Nanobody swaps against a Devosia DUF6894 protein

The target is a DUF6894 domain-containing protein from Devosia: MRRFYFDIALNNEIKEDTEGVDLLDDGAARREAVLTIASIAAEAIPQDGPLNIAISVLDEREVQVFRARVTFDFDDSKKTRQAARLQRHKVE

The starting binder is a nanobody, numbered sequentially along its chain: EVQLVESGGGVVQPGGSLRLSCVASRISVSLKAIAWYRQTPGNQRDWLATILISGAISYADSVKGRFTVSRDNAKNTVYLQMNSLRPEDTALYYCRDGHFDYWGQGTLVTVSS

The two are predicted to dock like this:
Amino acid sequence: MRRFYFDIALNNEIKEDTEGVDLLDDGAARREAVLTIASIAAEAIPQDGPLNIAISVLDEREVQVFRARVTFDFDDSKKTRQAARLQRHKVE
Amino acid sequence: EVQLVESGGGVVQPGGSLRLSCVASRISVSLKAIAWYRQTPGNQRDWLATILISGAISYADSVKGRFTVSRDNAKNTVYLQMNSLRPEDTALYYCRDGHFDYWGQGTLVTVSS
């Protein structure tokens, strides 16, 4: 068991984890971080505007062992399928 | 708005047991890391346990072996089962969404003869 800390940034709001949790290893911490960022994204996506979420996993020595980021943006303008195909080829 | 409501507190004798409930609304407890804390008279706030999204659970050393966390997704509830209670466990008990700092109102546990 090792102690891990999960710091979360949602847009411009940063929340540092001061308690931490005991997990088996870095792989378990990575899996928890992935579940966490997906959950936050699912909860937040119905909101208006762009979404930028980051999660950093730190060990007991404050060394980052994993980081993930999710960005979400949307366009709710109405388009034909043909127009939408053209737009997809121009987007990164 | 997310709300967490604690219940199940009361007066119990030393050595007794009590089960606290943390009921969530507007979120699913299965999608959150939920933590239990207690605050003693004197404004100390102590972390007790956390249940993670994966179901992994971590306990503070002070309660390990006496307290157990569980989650019932159908009832959208996280429980804290407290056994072998001691007078020093007297406190206001809270649950918290650890990702976004949402707290419940607290439920009072008094352990006395």

All structures here are modelled, and every effect on binding is predicted rather than measured.

The first trial makes the binder swaps K32R and H99L. K32 forms a salt bridge with target E43, and H99 rests against target T36. The pair renders the binder neither more nor less potent in the prediction, so the starting design remains the parent sequence, the best so far. R32 keeps the charge and the bridge, while L99 moves to target I40, apparently an even trade.

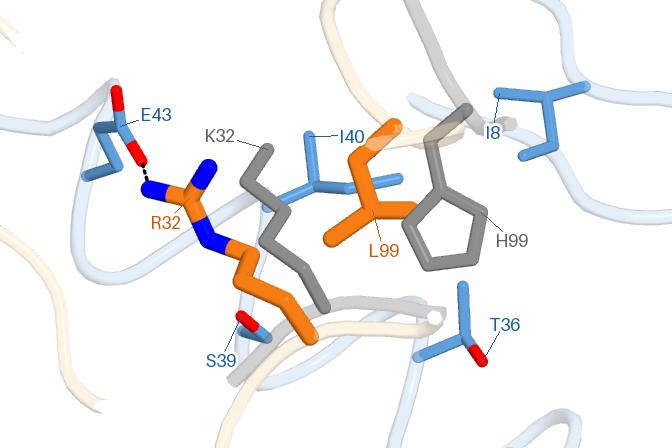
H99L and K32R near target T36, I40 and E43, with old side chains gray, new ones orange and target residues blue. The close-ups each come from a single predicted structure, whose polar contacts are dashed; only those that persist from model to model count as bonds in the text.

Next come S54H and S58A. S54 hydrogen-bonds to target E32 through both backbone and side chain, while S58 touches target V21 and bonds to the backbone of target D22. Following these swaps, the complex shows greatly impaired predicted binding. The variant has no reliable pose, and the loss of two hydrogen-bonding hydroxyls is a possible cause.

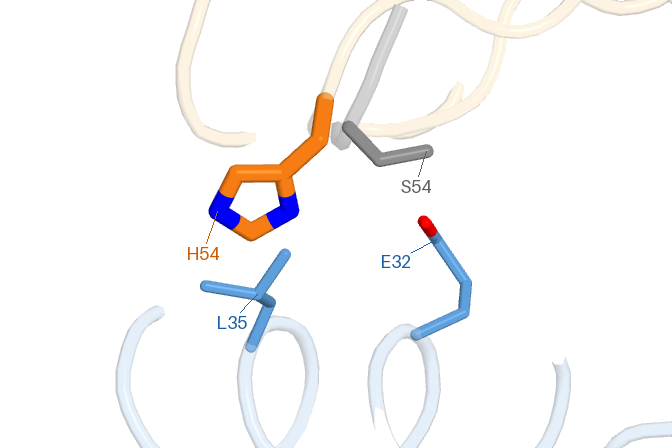
S54H laid onto the parent pose, beside target E32 and L35.

Here L52R, S58H and R96N are examined. L52 lies against target V21, L23 and E32, S58 meets target V21 and D22, and R96 pairs with target E19 near the like-charged target K15. Predicted binding is sharply diminished. No dependable pose emerges, perhaps because the swaps put a charge on a largely nonpolar patch while removing a salt bridge.

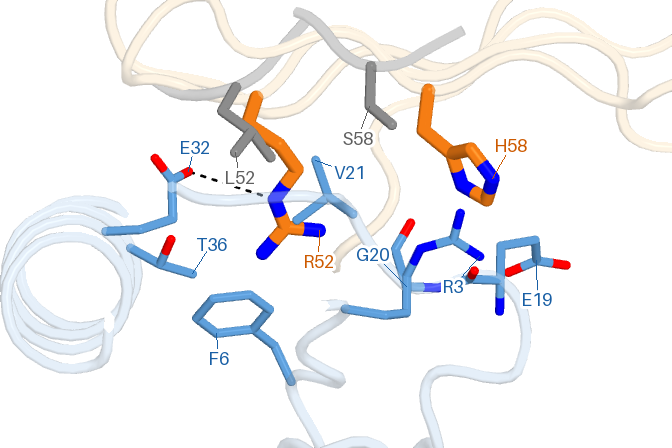
L52R and S58H with target E19, V21 and E32.

L52I and S54V alter the leucine on the target's V21 and L23 patch and the serine bonded to target E32. Relative to the parent sequence, they make a far poorer predicted binder. The model cannot place it with confidence. Valine has no hydroxyl to offer target E32, and both new side chains branch close to the backbone, which may crowd CDR2.

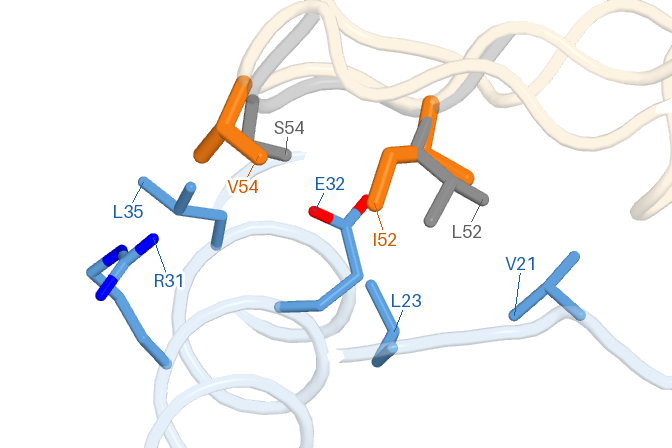
S54V and L52I laid onto the parent pose, near target V21, L23 and E32.

A56L and D101P replace an alanine that grazes target L23 and an aspartate that forms a salt bridge with target K15. Next to the parent sequence, this variant is predicted to bind worse. Its placement is uncertain. Proline gives up the charge pair and may distort CDR3, though the larger leucine could also contribute.

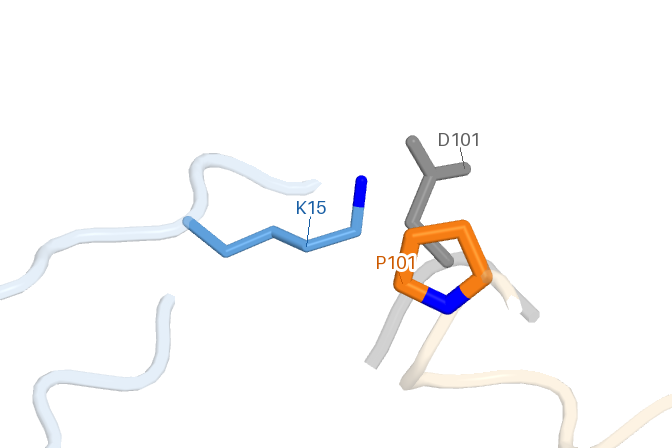
D101P beside target K15.

The next trial combines K32Y, L52A and H99Y. The old residues contact target E43, the target's V21, L23 and E32 cluster, and target T36, respectively. The swaps leave predicted potency about the same and are not kept. Y32 hydrogen-bonds to target E43, as does binder Y102, and Y99 reaches target I8 and I40 with a backbone hydrogen bond to target K15. A52 retains only target E32, and binder T50 leaves target V21, so gains around CDR3 may offset thinner packing at CDR2.

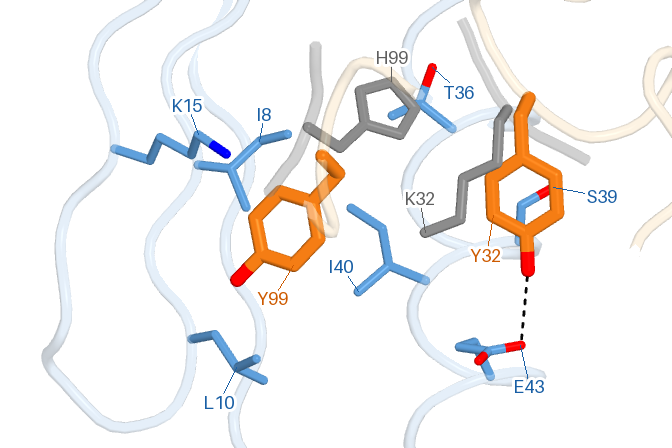
H99Y and K32Y with target I8, K15, I40 and E43.

S54T, S58E and F100H change the serines bonded to target E32 and D22, along with a phenylalanine lying on target L10 and I40. Following the swaps, modelled binding is severely impaired. With no trustworthy pose, the reasons are tentative: glutamate may repel target D22, histidine is more polar than its nonpolar neighbours, and threonine may fit poorly despite keeping a hydroxyl.

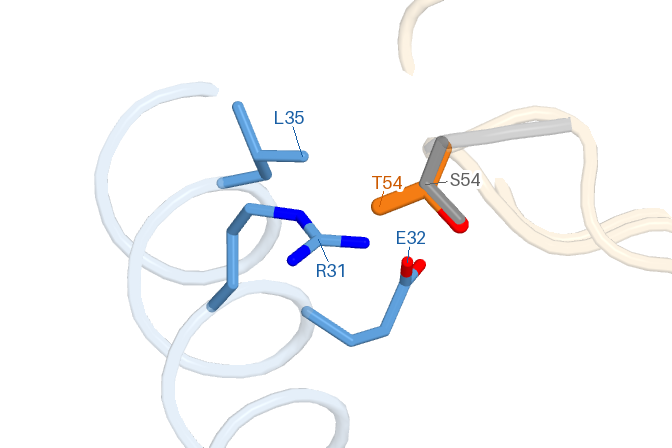
S54T laid onto the parent pose, near target R31, E32 and L35.

Here S54D and S58V are examined, again at the serines facing target E32 and target V21 and D22. Computed binding is greatly diminished, and the binder finds no settled position. Aspartate would set a negative charge against target E32, while valine cannot donate a side-chain hydrogen bond to the target backbone.

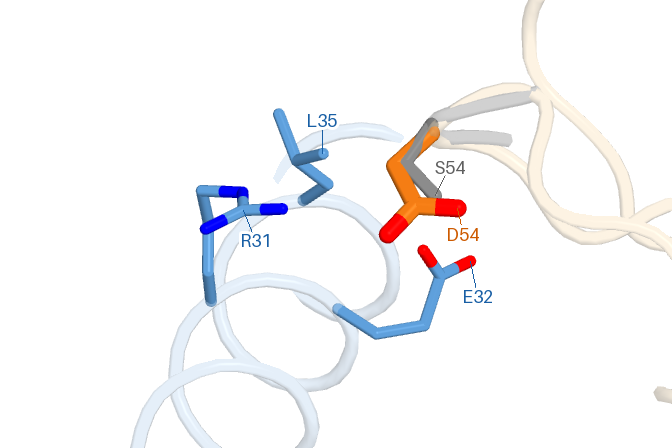
S54D laid onto the parent pose, beside target R31, E32 and L35.

L52I, I53S and D101Y come together. L52 covers target V21, L23 and E32, I53 touches target L35 and T36 with its backbone bonded to target E32, and D101 pairs with target K15. Relative to the parent sequence, the result is a much poorer predicted binder. Its contacts cannot be read reliably. Altered CDR2 packing or the missing salt bridge could be responsible, and no single swap can be blamed.

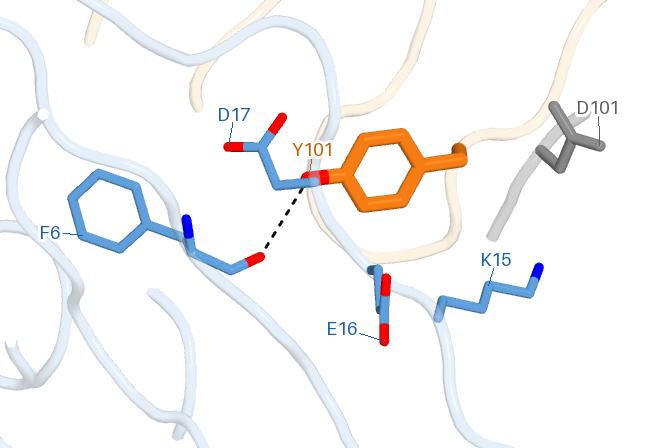
D101Y with target F6, K15, E16 and D17.

I27N and S58Y replace an isoleucine that only brushes target E43 and the serine at target V21 and D22. The variant is expected to bind worse than the parent sequence. No clear pose is found, but tyrosine may be too long to reproduce serine's close bond to the target backbone.

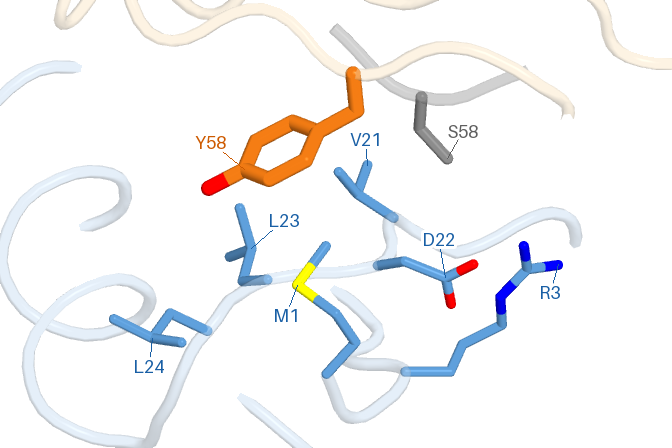
S58Y near target R3, V21, D22 and L23.

K32R returns, now with G98R. K32 pairs with target E43, whereas G98 has no consistent target contact. These swaps render the binder more potent in the prediction, and the variant becomes the parent sequence. R32 keeps its bridge, and R98 forms new ones with target D17 and E19. Reaching this acidic loop with a long, positive side chain plausibly helps, although G98R is not tested alone.

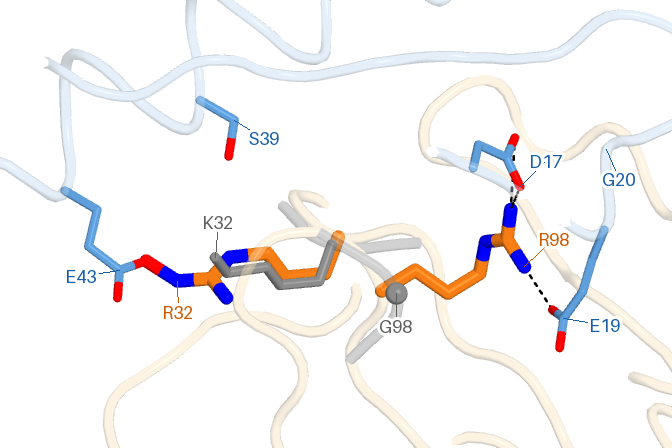
G98R and K32R with target D17, E19 and E43.

L31Y and A33H both fall in CDR1. The backbone of L31 bonds to target S39, and A33 makes no steady contact. Following the swaps, the complex shows improved predicted binding, and both are carried forward. Y31 keeps the backbone bond, while H33 lies against target F6 and E32 and hydrogen-bonds to target E32 and T36. Binder R98 exchanges its salt bridges for packing against target D17 and a bond to the backbone of target F6. Histidine's polar ring seems suited to this mixed aromatic and polar site, though the two swaps share the credit.

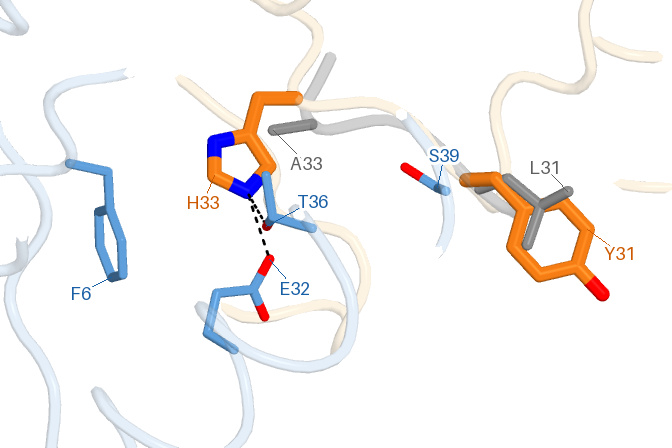
A33H and L31Y with target F6, E32, T36 and S39.

Here L52M, S58T and Y102L are examined. L52 contacts target V21, L23 and E32, S58 contacts target V21 and D22, and Y102 skims target E43. Predicted binding is diminished. M52 trades target L23 for F6, T58 preserves the bond to target D22, and L102 has no stable partner. Binder R98 regains its salt bridges, but it and binder H33 lose their contacts with target F6, suggesting that methionine may displace its neighbours there.

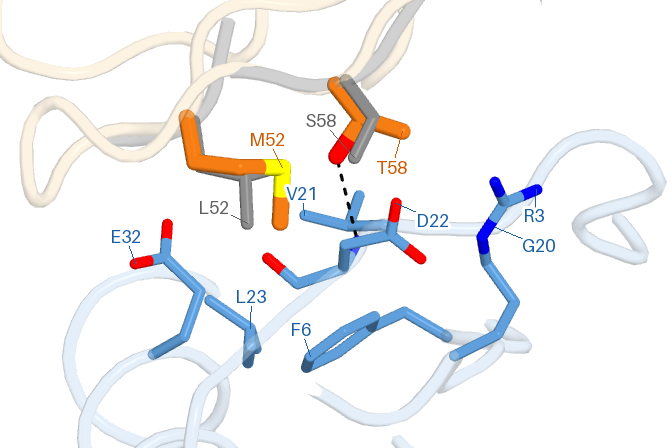
L52M and S58T near target F6, V21, D22 and E32.

T50Q and F100I change a threonine resting on target V21 and a phenylalanine now spanning target L10, I40 and E43. Relative to the parent sequence, they make a far poorer binder in the model. Q50 only grazes target E19, G20 and V21, and I100 scarcely reaches target E43. Binder H33 loses target F6 and its bond to target E32, and binder L52 leaves target L23. Packing appears to loosen across the site.

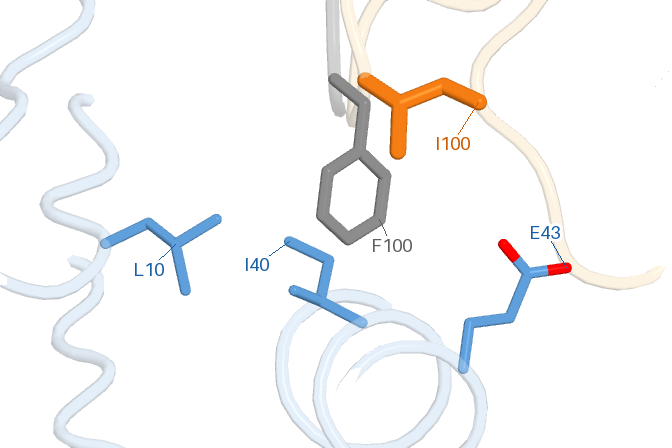
F100I beside target L10, I40 and E43.

Y31F and S58L each remove a hydroxyl. Y31 bonds through its backbone to target S39, and S58 touches target V21 while bonding to the backbone of target D22. Next to the parent sequence, the variant is predicted to bind worse. F31 lies against target S39 and E43 and L58 against target V21, but neither keeps its hydrogen bond. Binder H33 also loses target F6 and its bond to target T36. These losses seem to outweigh new links from binder S28 to target E43 and from binder R96 and R98 to the acidic loop.

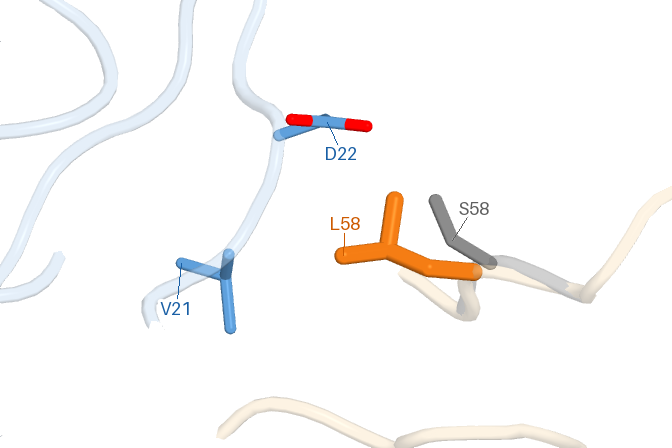
S58L near target V21 and D22, with the old binder laid onto the new pose.

I53S, H99N and F100L act along the target helix. I53 touches target L35 and T36, H99 touches target T36 and I40, and F100 touches target L10, I40 and E43. The swaps render the binder more potent as modelled, and all three enter the parent sequence. S53 keeps a backbone bond to target E32 and contact with target L35, and now hydrogen-bonds to target T36, which binder H33 no longer does. N99 rests on target T36 and L100 on target I40. The pose shifts, bringing the backbones of binder S28 and S30 to target E43 and S39, while binder Y31 moves to target L35. Smaller side chains may together let the helix settle more closely against CDR1. I53S also appeared in a much poorer variant, so the accompanying residues matter.

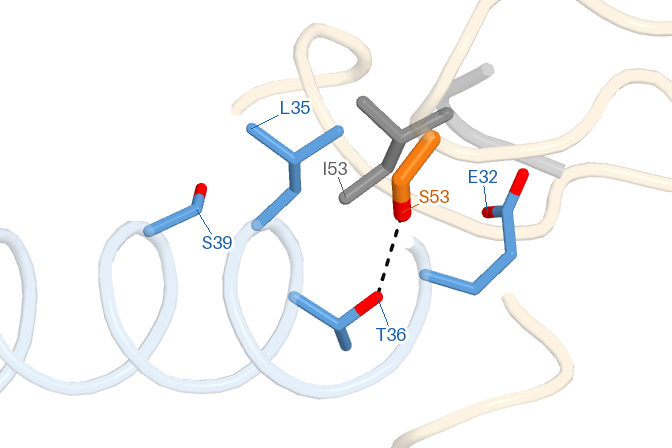
I53S with target E32, L35, T36 and S39.

S28D and Y31S replace the serine whose backbone bonds to target E43 and the tyrosine against target L35. Following these swaps, predicted binding is greatly impaired. The pose moves again, and D28 has no lasting contact. S31 bonds to target S39 and binder H33 regains target T36, but binder S30 and R32 lose their bonds to target S39. Repulsion between binder D28 and target E43 and loss of the tyrosine ring are both plausible causes.

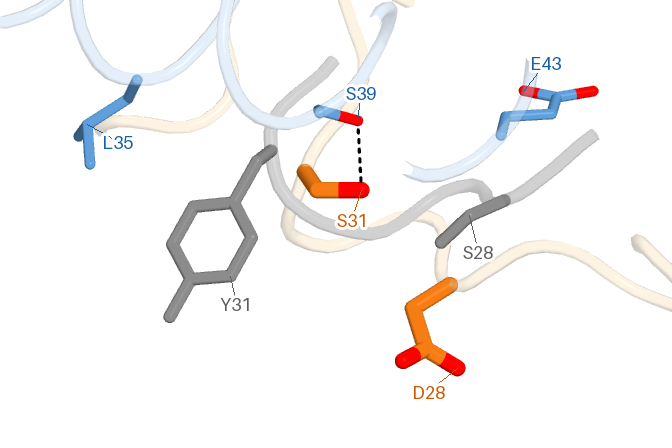
Y31S and S28D near target L35, S39 and E43.

The best design carries L31Y, K32R, A33H, I53S, G98R, H99N and F100L. It has a confidently modelled interface and is predicted to bind far better than the start: EVQLVESGGGVVQPGGSLRLSCVASRISVSYRHIAWYRQTPGNQRDWLATILSSGAISYADSVKGRFTVSRDNAKNTVYLQMNSLRPEDTALYYCRDRNLDYWGQGTLVTVSS

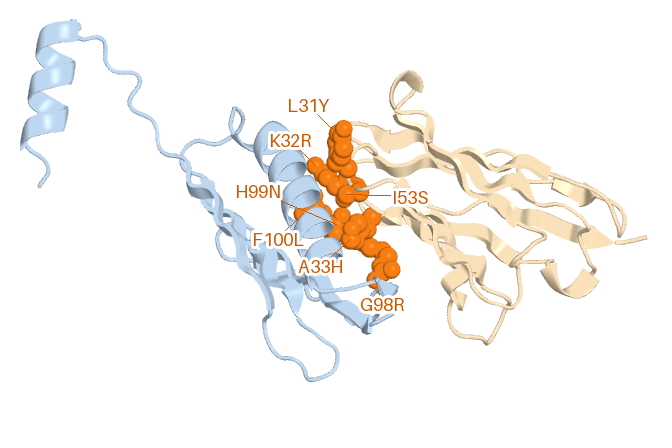
The final complex, with the target pale blue, the binder pale orange and side chains that differ from the start as orange spheres.

The predictions favor a binder that meets this target's acidic residues with positive charges and hydrogen-bond donors. Binder R32 pairs with target E43, binder R96 and Y37 engage target E19, and binder R98 reaches target D17. Target E32 is held by the binder's H33 ring, S53 backbone and S54, with H33 also covering target F6. Nonpolar contact comes from binder Y31 on target L35, L52 on target V21 and L100 on target I40, while the small, polar S53 and N99 suit target T36.

The predictions also favor keeping serine at binder positions 54 and 58, threonine at 50 and aspartate at 101. Every variant that changes one of them fares worse, although always alongside other swaps, and only S54 is among the final design's main contacts. They argue against placing acidic side chains beside target D22, E32 or E43, and against combinations that pull binder H33 off target F6, even when salt bridges appear elsewhere.